Interviewer: How does a binder grip a surface where greasy side chains lie among charges and exposed backbone? That is the problem on the strands and loops of this site in 2-amino-4-hydroxy-6-hydroxymethyldihydropteridine pyrophosphokinase, from unclassified Flavobacteriales.

The target is: MHHICYVSVGSNMGNKILNCQTAFQHIGHLADIQDVSSFYHTEPWGYIDKSDYINVVLKLRTSITPHKLLHEFKKIEKLMGRSYSRSIGEYEARIIDLDILFFDNFIIDNDNLCIPHPRLYFRNFVLKPLSEIAPGLICPLKNKSILKILEDSSDDSVVNLYTH

The starting 65-residue minibinder is: MLSRKEQIAELKAEAERYEAQFEALHKYDKKYGMKDPEIHKANEKEFRKFMKAYQRTVRKLNALQ

Here is the predicted structure of the unmutated complex.
Amino acid sequence: MHHICYVSVGSNMGNKILNCQTAFQHIGHLADIQDVSSFYHTEPWGYIDKSDYINVVLKLRTSITPHKLLHEFKKIEKLMGRSYSRSIGEYEARIIDLDILFFDNFIIDNDNLCIPHPRLYFRNFVLKPLSEIAPGLICPLKNKSILKILEDSSDDSVVNLYTH
Amino acid sequence: MLSRKEQIAELKAEAERYEAQFEALHKYDKKYGMKDPEIHKANEKEFRKFMKAYQRTVRKLNALQ
Repeated sequence: MHHICYVSVGSNMGNKILNCQTAFQHIGHLADIQDVSSFYHTEPWGYIDKSDYINVVLKLRTSITPHKLLHEFKKIEKLMGRSYSRSIGEYEARIIDLDILFFDNFIIDNDNLCIPHPRLYFRNFVLKPLSEIAPGLICPLKNKSILKILEDSSDDSVVNLYTH
Repeated sequence: MLSRKEQIAELKAEAERYEAQFEALHKYDKKYGMKDPEIHKANEKEFRKFMKAYQRTVRKLNALQ
């Protein structure tokens, strides 16, 4: 049985585009990547120490379960953080964020898995790239299209298309 | 006993109240939680609590519609 899911990929340190592209390679072992949004950049949230984020959204087709996908995403995050940390002689860094946004039309909230992603409604850095590739996708929880959710968003963060 | 229409209306009102709670929790976390990890952690816990309740409300609405 094949599932359609939408996932976000984000990076705010190192070579951010390369980090995202490296994550695509790892994700490609778990799923068929059917669509990739443009890259978007956002000024840091929580101003203190962070550079801009780069965010991108993927449409995936996969035969694995949501819990397995989450587990594999955590492994990828950890692997990439260890590789980066060793290259610069620092603590294990978190250089990539992988989040499941939607998995089919499921509504799941158990232990460490919440689908649709509970924060997506407040994150233009997710909603903008997601609305690029799936504006008409109906959120099973809000019963609204992604485009409508973006229009209704109270997030005042500035999210712009990243041009090379 | 409430009619089906009345049950739907009550569940929709309940869902709207949870949505207002999410907005409030998000604003609070943005203002205070980004600078204080303990506030952020407490906010995440409360947010997940309301999200579970909200999802249950939506499931009830879906079953009636």

Designer: It meets the site with two helices. Every structure and effect on binding here is computed, not measured. Each step makes substitutions in the binder and compares the result with the parent, the best design so far.

Interviewer: Take isoleucine in place of Met34 and arginine in place of Tyr54. The originals touch target Trp45 and Leu141, respectively. Does this hurt binding?

Designer: Yes, predicted binding suffers badly, and no reliable pose emerges. Putting a charge beside that leucine may be costly, but this step cannot separate the substitutions.

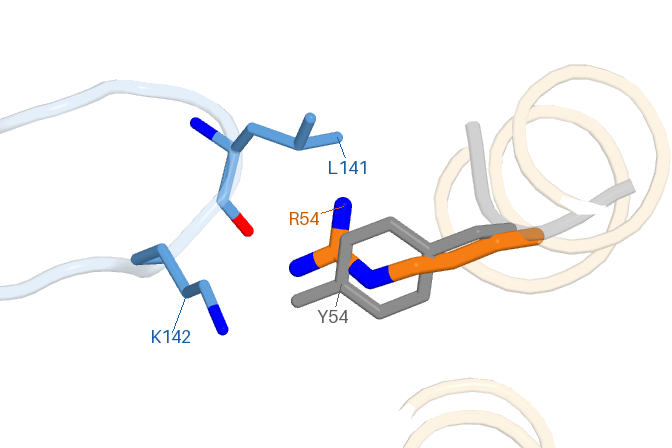
Arginine (orange) in place of Tyr54 (gray), overlaid on the parent's pose, with target Leu141 and Lys142 in blue. In every panel, a dashed line is a polar contact in that particular model; the text follows the consensus of the predictions, so the two can differ.

Interviewer: Would a variant with just aspartate in place of Tyr54, the second helix's contact with target Leu141, beat the parent?

Designer: Probably not; it should fall far short. It too lacks a dependable pose. Both results suggest that this nonpolar contact tolerates charge poorly.

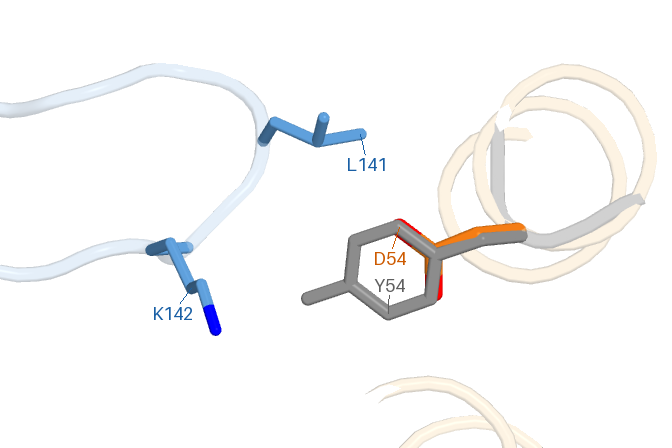
Aspartate in place of Tyr54, overlaid on the parent's pose near target Leu141 and Lys142.

Interviewer: On the first helix, does glutamine in place of Met34, which rests on target Trp45, outperform the parent?

Designer: No, they are predicted to be on par, so the parent stays. Glutamine only grazes target Tyr47, suggesting that the methionine contact adds little.

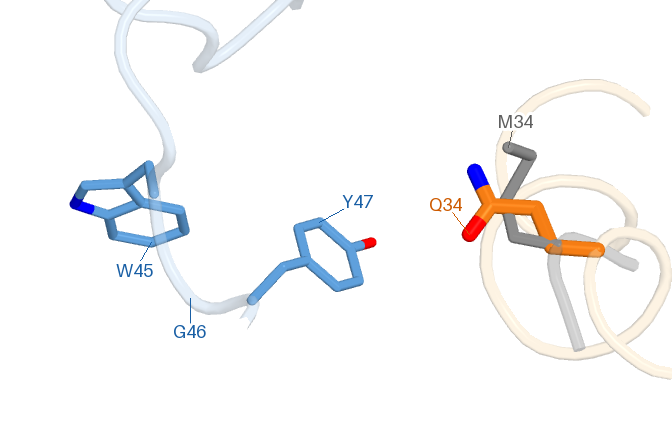
Glutamine in place of Met34, with target Trp45, Gly46 and Tyr47.

Interviewer: Binder Asn43 brushes target Arg119, while binder Phe47 lies against target Pro118, Arg119 and Phe122. With glutamine in place of Asn43 and tryptophan in place of Phe47, is binding tightened or loosened?

Designer: Greatly loosened, by the look of the prediction, and the placement is uncertain. Tryptophan may be too bulky, though glutamine could share the blame.

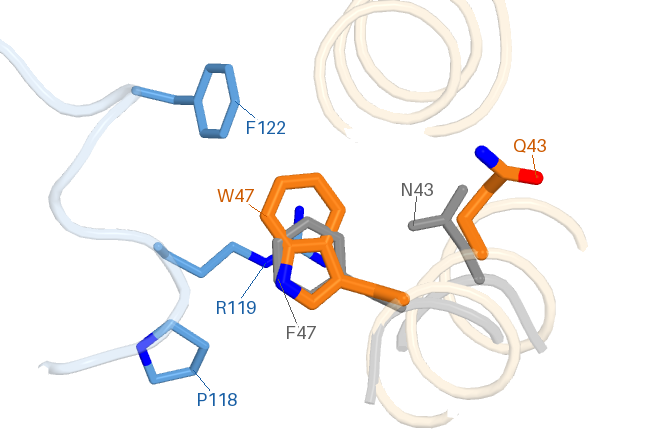
Tryptophan in place of Phe47 and glutamine in place of Asn43, with target Pro118, Arg119 and Phe122.

Interviewer: Binder Lys30 touches target Trp45 and forms a salt bridge with target Asp156. Is leucine in place of Lys30 expected to keep, gain or lose binding?

Designer: Likely to keep it, leaving the parent unchanged. Leucine gives up both contacts and merely skims target Tyr47, so that salt bridge seems dispensable.

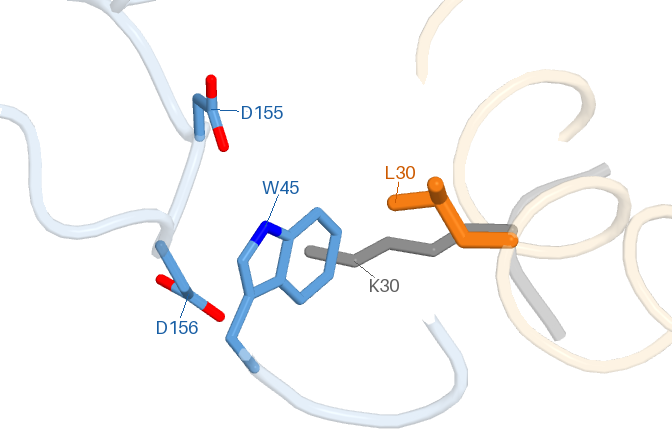
Leucine in place of Lys30, with target Trp45, Asp155 and Asp156.

Interviewer: Give me a call on tryptophan in place of Arg59, which hydrogen-bonds to the backbone of target Ile107: keep, cut or indifferent?

Designer: Cut; predicted binding worsens, with no trustworthy pose. A rigid ring may be unable to reach the backbone as flexible arginine does.

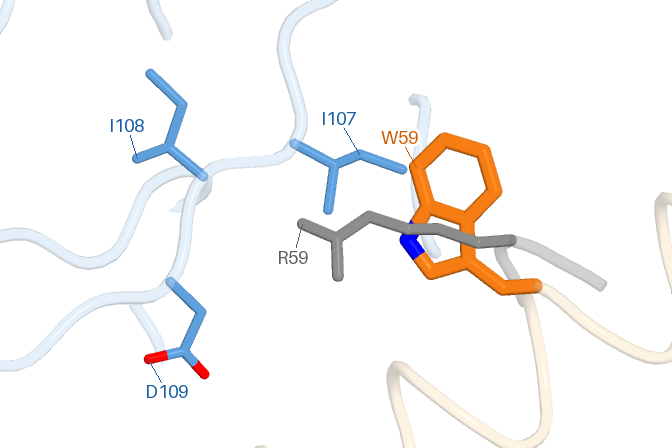
Tryptophan in place of Arg59, with target Ile107, Ile108 and Asp109.

Interviewer: Does leucine in place of Phe22, a first-helix contact with target Phe122, hurt binding?

Designer: No, it is predicted to help greatly, and this becomes the parent. Leucine hardly reaches Phe122, but binder His26 gains a hydrogen bond to target Arg119, and binder Lys52 a salt bridge to target Asp109. Perhaps the helices settle differently; leucine's own contact does not explain the gain.

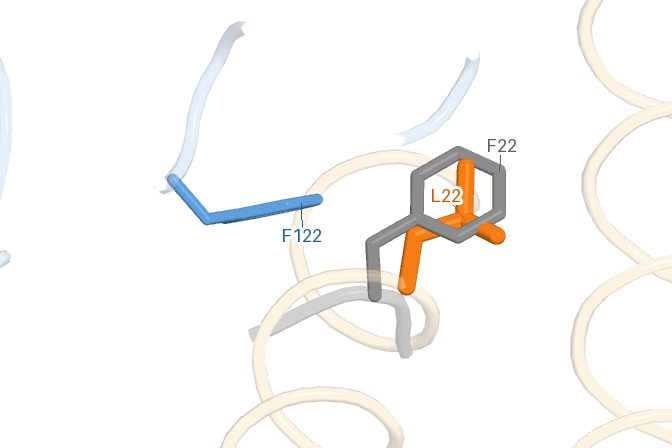
Leucine in place of Phe22, with target Phe122.

Interviewer: If a variant had leucine in place of Met51, which sits against target Pro118 from the second helix, would it beat the parent?

Designer: Probably not; they are modelled as even, so methionine stays. Leucine covers the same proline, apparently an equivalent job, and new hydrogen bonds from binder Lys52 and Gln55 to target Asp109 bring no clear benefit.

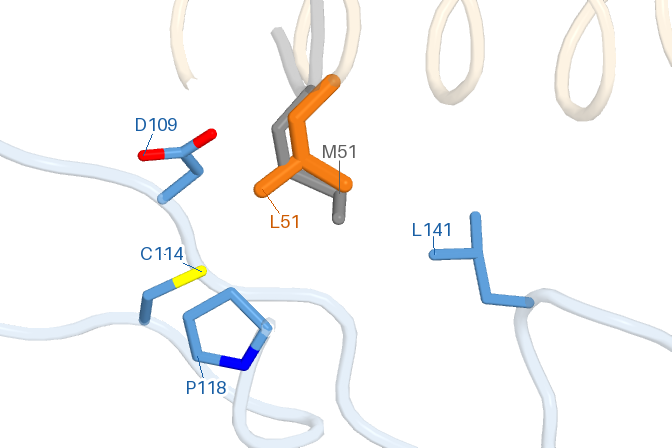
Leucine in place of Met51, with target Asp109, Cys114, Pro118 and Leu141.

Interviewer: Is it fair to say that isoleucine in place of Phe47, the ring against target Pro118, Arg119 and Phe122, outperforms the parent?

Designer: No, it is predicted to underperform severely, without a convincing pose. A short, branched side chain probably cannot span that patch. Alongside the tryptophan variant, this suggests that shape matters as well as greasiness.

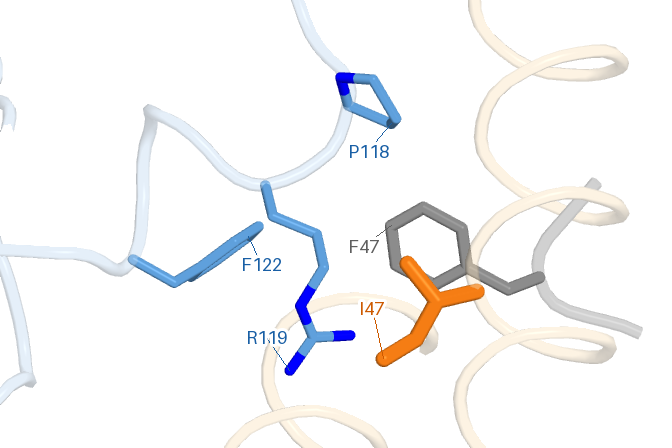
Isoleucine in place of Phe47, with target Pro118, Arg119 and Phe122.

Interviewer: With tyrosine in place of Met51, that contact with target Pro118, is binding tightened or loosened?

Designer: Tightened, the prediction says, and tyrosine is carried forward. It nestles against target Cys114, Pro118, Tyr121 and Leu141, hydrogen-bonding to Tyr121 and the backbone of target Pro116. A ring with a polar tip plausibly fills space and satisfies partners that methionine and leucine miss. Binder Arg48 and Arg59 also gain packing, though binder Lys52 loses its salt bridge.

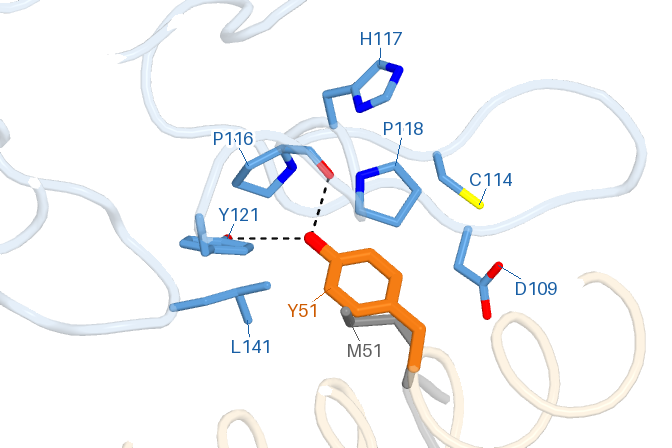
Tyrosine in place of Met51, with target Cys114, Pro116, Pro118, Tyr121 and Leu141.

Interviewer: Should alanine in place of Lys27, which only brushes target Ser154, keep, gain or lose binding?

Designer: It is expected to keep it, and the parent stands. Alanine makes no lasting contact, and binder Glu19 and Lys30 lose contacts with target Lys142 and Asp155, respectively. The position looks peripheral.

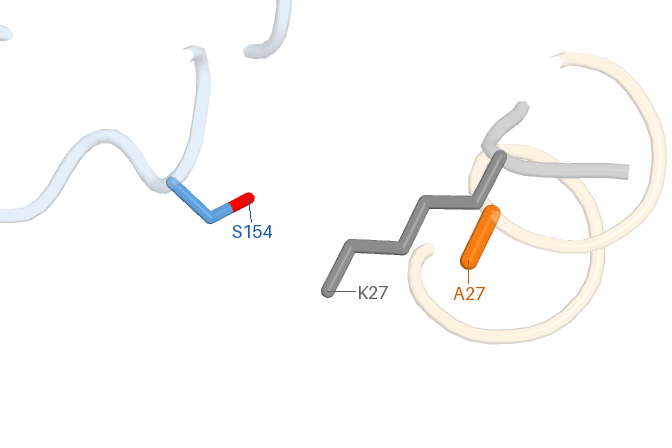
Alanine in place of Lys27, with target Ser154.

Interviewer: Binder Leu22 grazes target Phe122. Binder Arg48 touches target Cys114 and hydrogen-bonds to the target backbone at Asn110 and Asp111. What is your call on phenylalanine in place of Leu22 with methionine in place of Arg48?

Designer: Keep; computed binding improves, and both enter the parent. Phenylalanine again rests on Phe122, while methionine covers target Cys114 and Pro118, perhaps suiting that nonpolar surface. Binder Glu23 trades a hydrogen bond to target Ser154 for a salt bridge to target Lys142. Neither substitution earns sole credit, and since leucine was favored earlier, position 22 may depend on context.

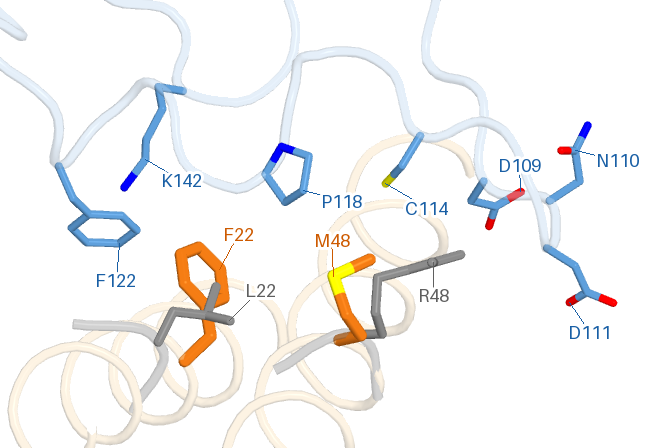
Methionine in place of Arg48 and phenylalanine in place of Leu22, with target Asn110, Asp111, Cys114, Pro118 and Phe122.

Interviewer: Binder His26 hydrogen-bonds to target Arg119 and touches target Phe122. Binder Gln55 lies against target Ile107 and Leu141, hydrogen-bonding to the target backbone at Ile108 and Ile115. Does alanine in place of His26 with tyrosine in place of Gln55 hurt?

Designer: Yes, predicted binding drops sharply. Alanine retains only the Phe122 contact. Tyrosine lies along target Ile107 to Asp109, bonding to the Ile107 backbone instead, and binder Met48 and Tyr51 lose target Cys114. Losing the original hydrogen bonds at either position could contribute.

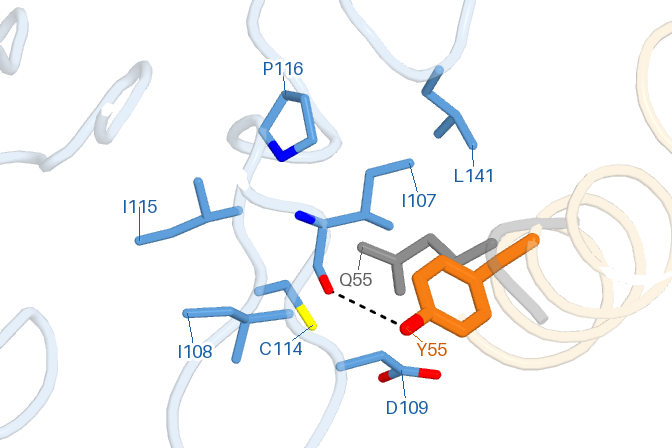
Tyrosine in place of Gln55, with target Ile107, Ile108, Asp109 and Ile115.

Interviewer: Would methionine in place of Gln55, that backbone-bonding residue, beat the parent by itself?

Designer: Probably not; they are predicted to tie, so glutamine stays. Methionine contacts target Ile107, Asp109, Cys114 and Leu141, and this broader packing may offset the lost hydrogen bonds.

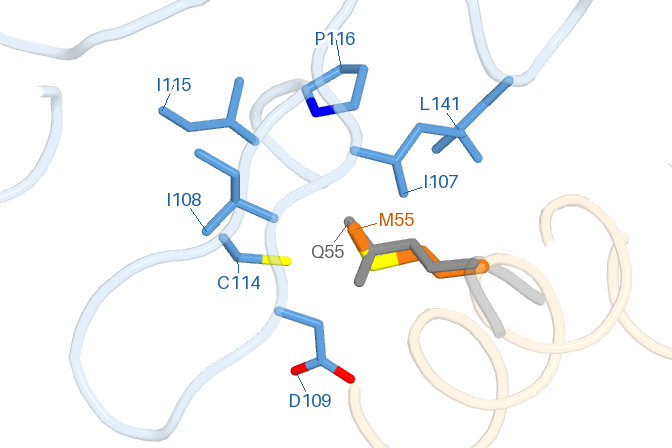
Methionine in place of Gln55, with target Ile107, Asp109, Cys114 and Leu141.

Interviewer: Binder Arg59 now touches target Ile107 and pairs with target Asp109. Does methionine in place of Arg59, with isoleucine in place of the backbone-bonding Gln55, outperform the parent?

Designer: No, it is predicted to underperform. Both new residues touch Ile107, and isoleucine also reaches target Asp109 and Leu141. Those contacts may not repay the missing salt bridge and backbone bonds, and binder Met48 loses target Cys114 too.

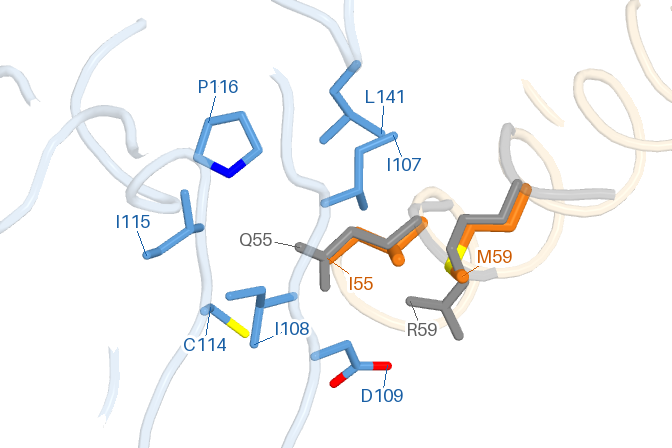
Isoleucine in place of Gln55 and methionine in place of Arg59, with target Ile107, Asp109 and Leu141.

Interviewer: Pair isoleucine in place of Gln55 with glutamate in place of His26, replacing hydrogen-bond partners of the target's backbone and its Arg119. Tightened or loosened?

Designer: Loosened, as modelled, although glutamate forms a salt bridge with Arg119 and still touches target Phe122. Isoleucine packs as before, while binder Tyr54 loses a backbone hydrogen bond to target Leu141. Branched isoleucine is a suspect in both pairs, but is never tested alone.

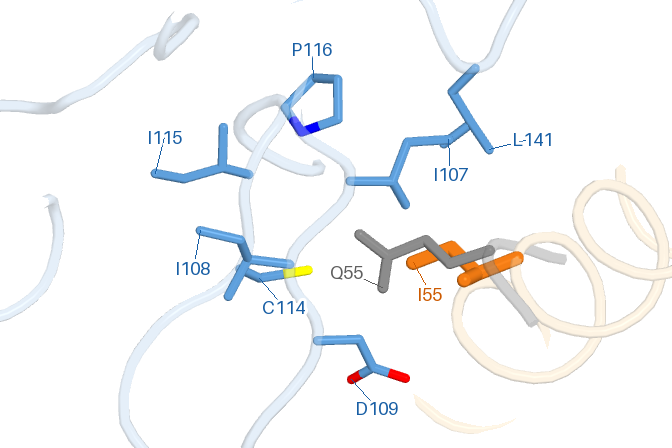
Isoleucine in place of Gln55, with target Ile107, Asp109 and Leu141.

Interviewer: Is arginine in place of Gln55, the backbone partner of target Ile108 and Ile115, expected to keep, gain or lose binding?

Designer: Likely to lose a great deal. Arginine touches target Ile107 and Leu141 and forms a salt bridge with target Asp109, but the backbone bonds vanish and binder Met48 leaves target Cys114. Since methionine is tolerated, extra length or a partly buried charge is the likelier problem.

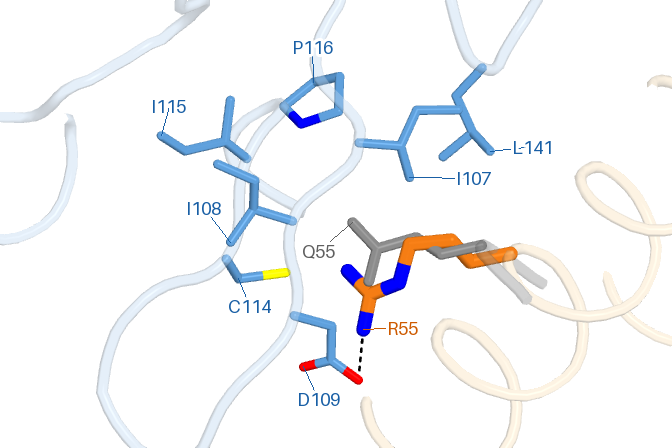
Arginine in place of Gln55, with target Ile107, Asp109, Cys114 and Leu141.

Interviewer: Which design ranks highest overall?

Designer: The one with methionine in place of Arg48 and tyrosine in place of Met51, with Phe22 restored. It is predicted to bind far better than the start, with a confidently modelled interface: MLSRKEQIAELKAEAERYEAQFEALHKYDKKYGMKDPEIHKANEKEFMKFYKAYQRTVRKLNALQ

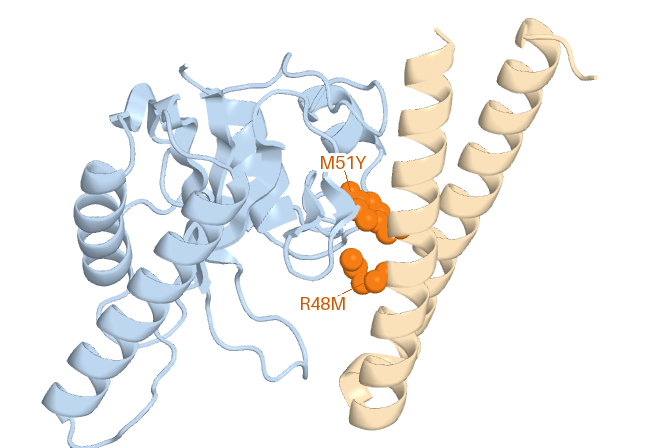
The whole complex, target pale blue and binder pale orange, with binder Met48 and Tyr51 as orange spheres.

Interviewer: So what does this target want from a binder?

Designer: The predictions favor a closely fitted, largely nonpolar face on the second helix. Binder Phe47 covers target Pro118, Arg119 and Phe122, binder Tyr51 combines packing with hydrogen bonds, and binder Tyr54 rests on target Leu141. Position 55 prefers something neutral and flexible, either glutamine or methionine. Binder Met48 belongs to the best design, though its contribution is not isolated, and binder His26 and Arg59 are worth retaining as partners for target Arg119 and Asp109.

Binder positions 27, 30 and 34 look permissive, while position 22 merits comparing leucine with phenylalanine in each background. The predictions discourage charge at 54, arginine at 55, tryptophan at 59 and reshaping Phe47. They also warn against counting a new salt bridge as a gain before checking what it displaces.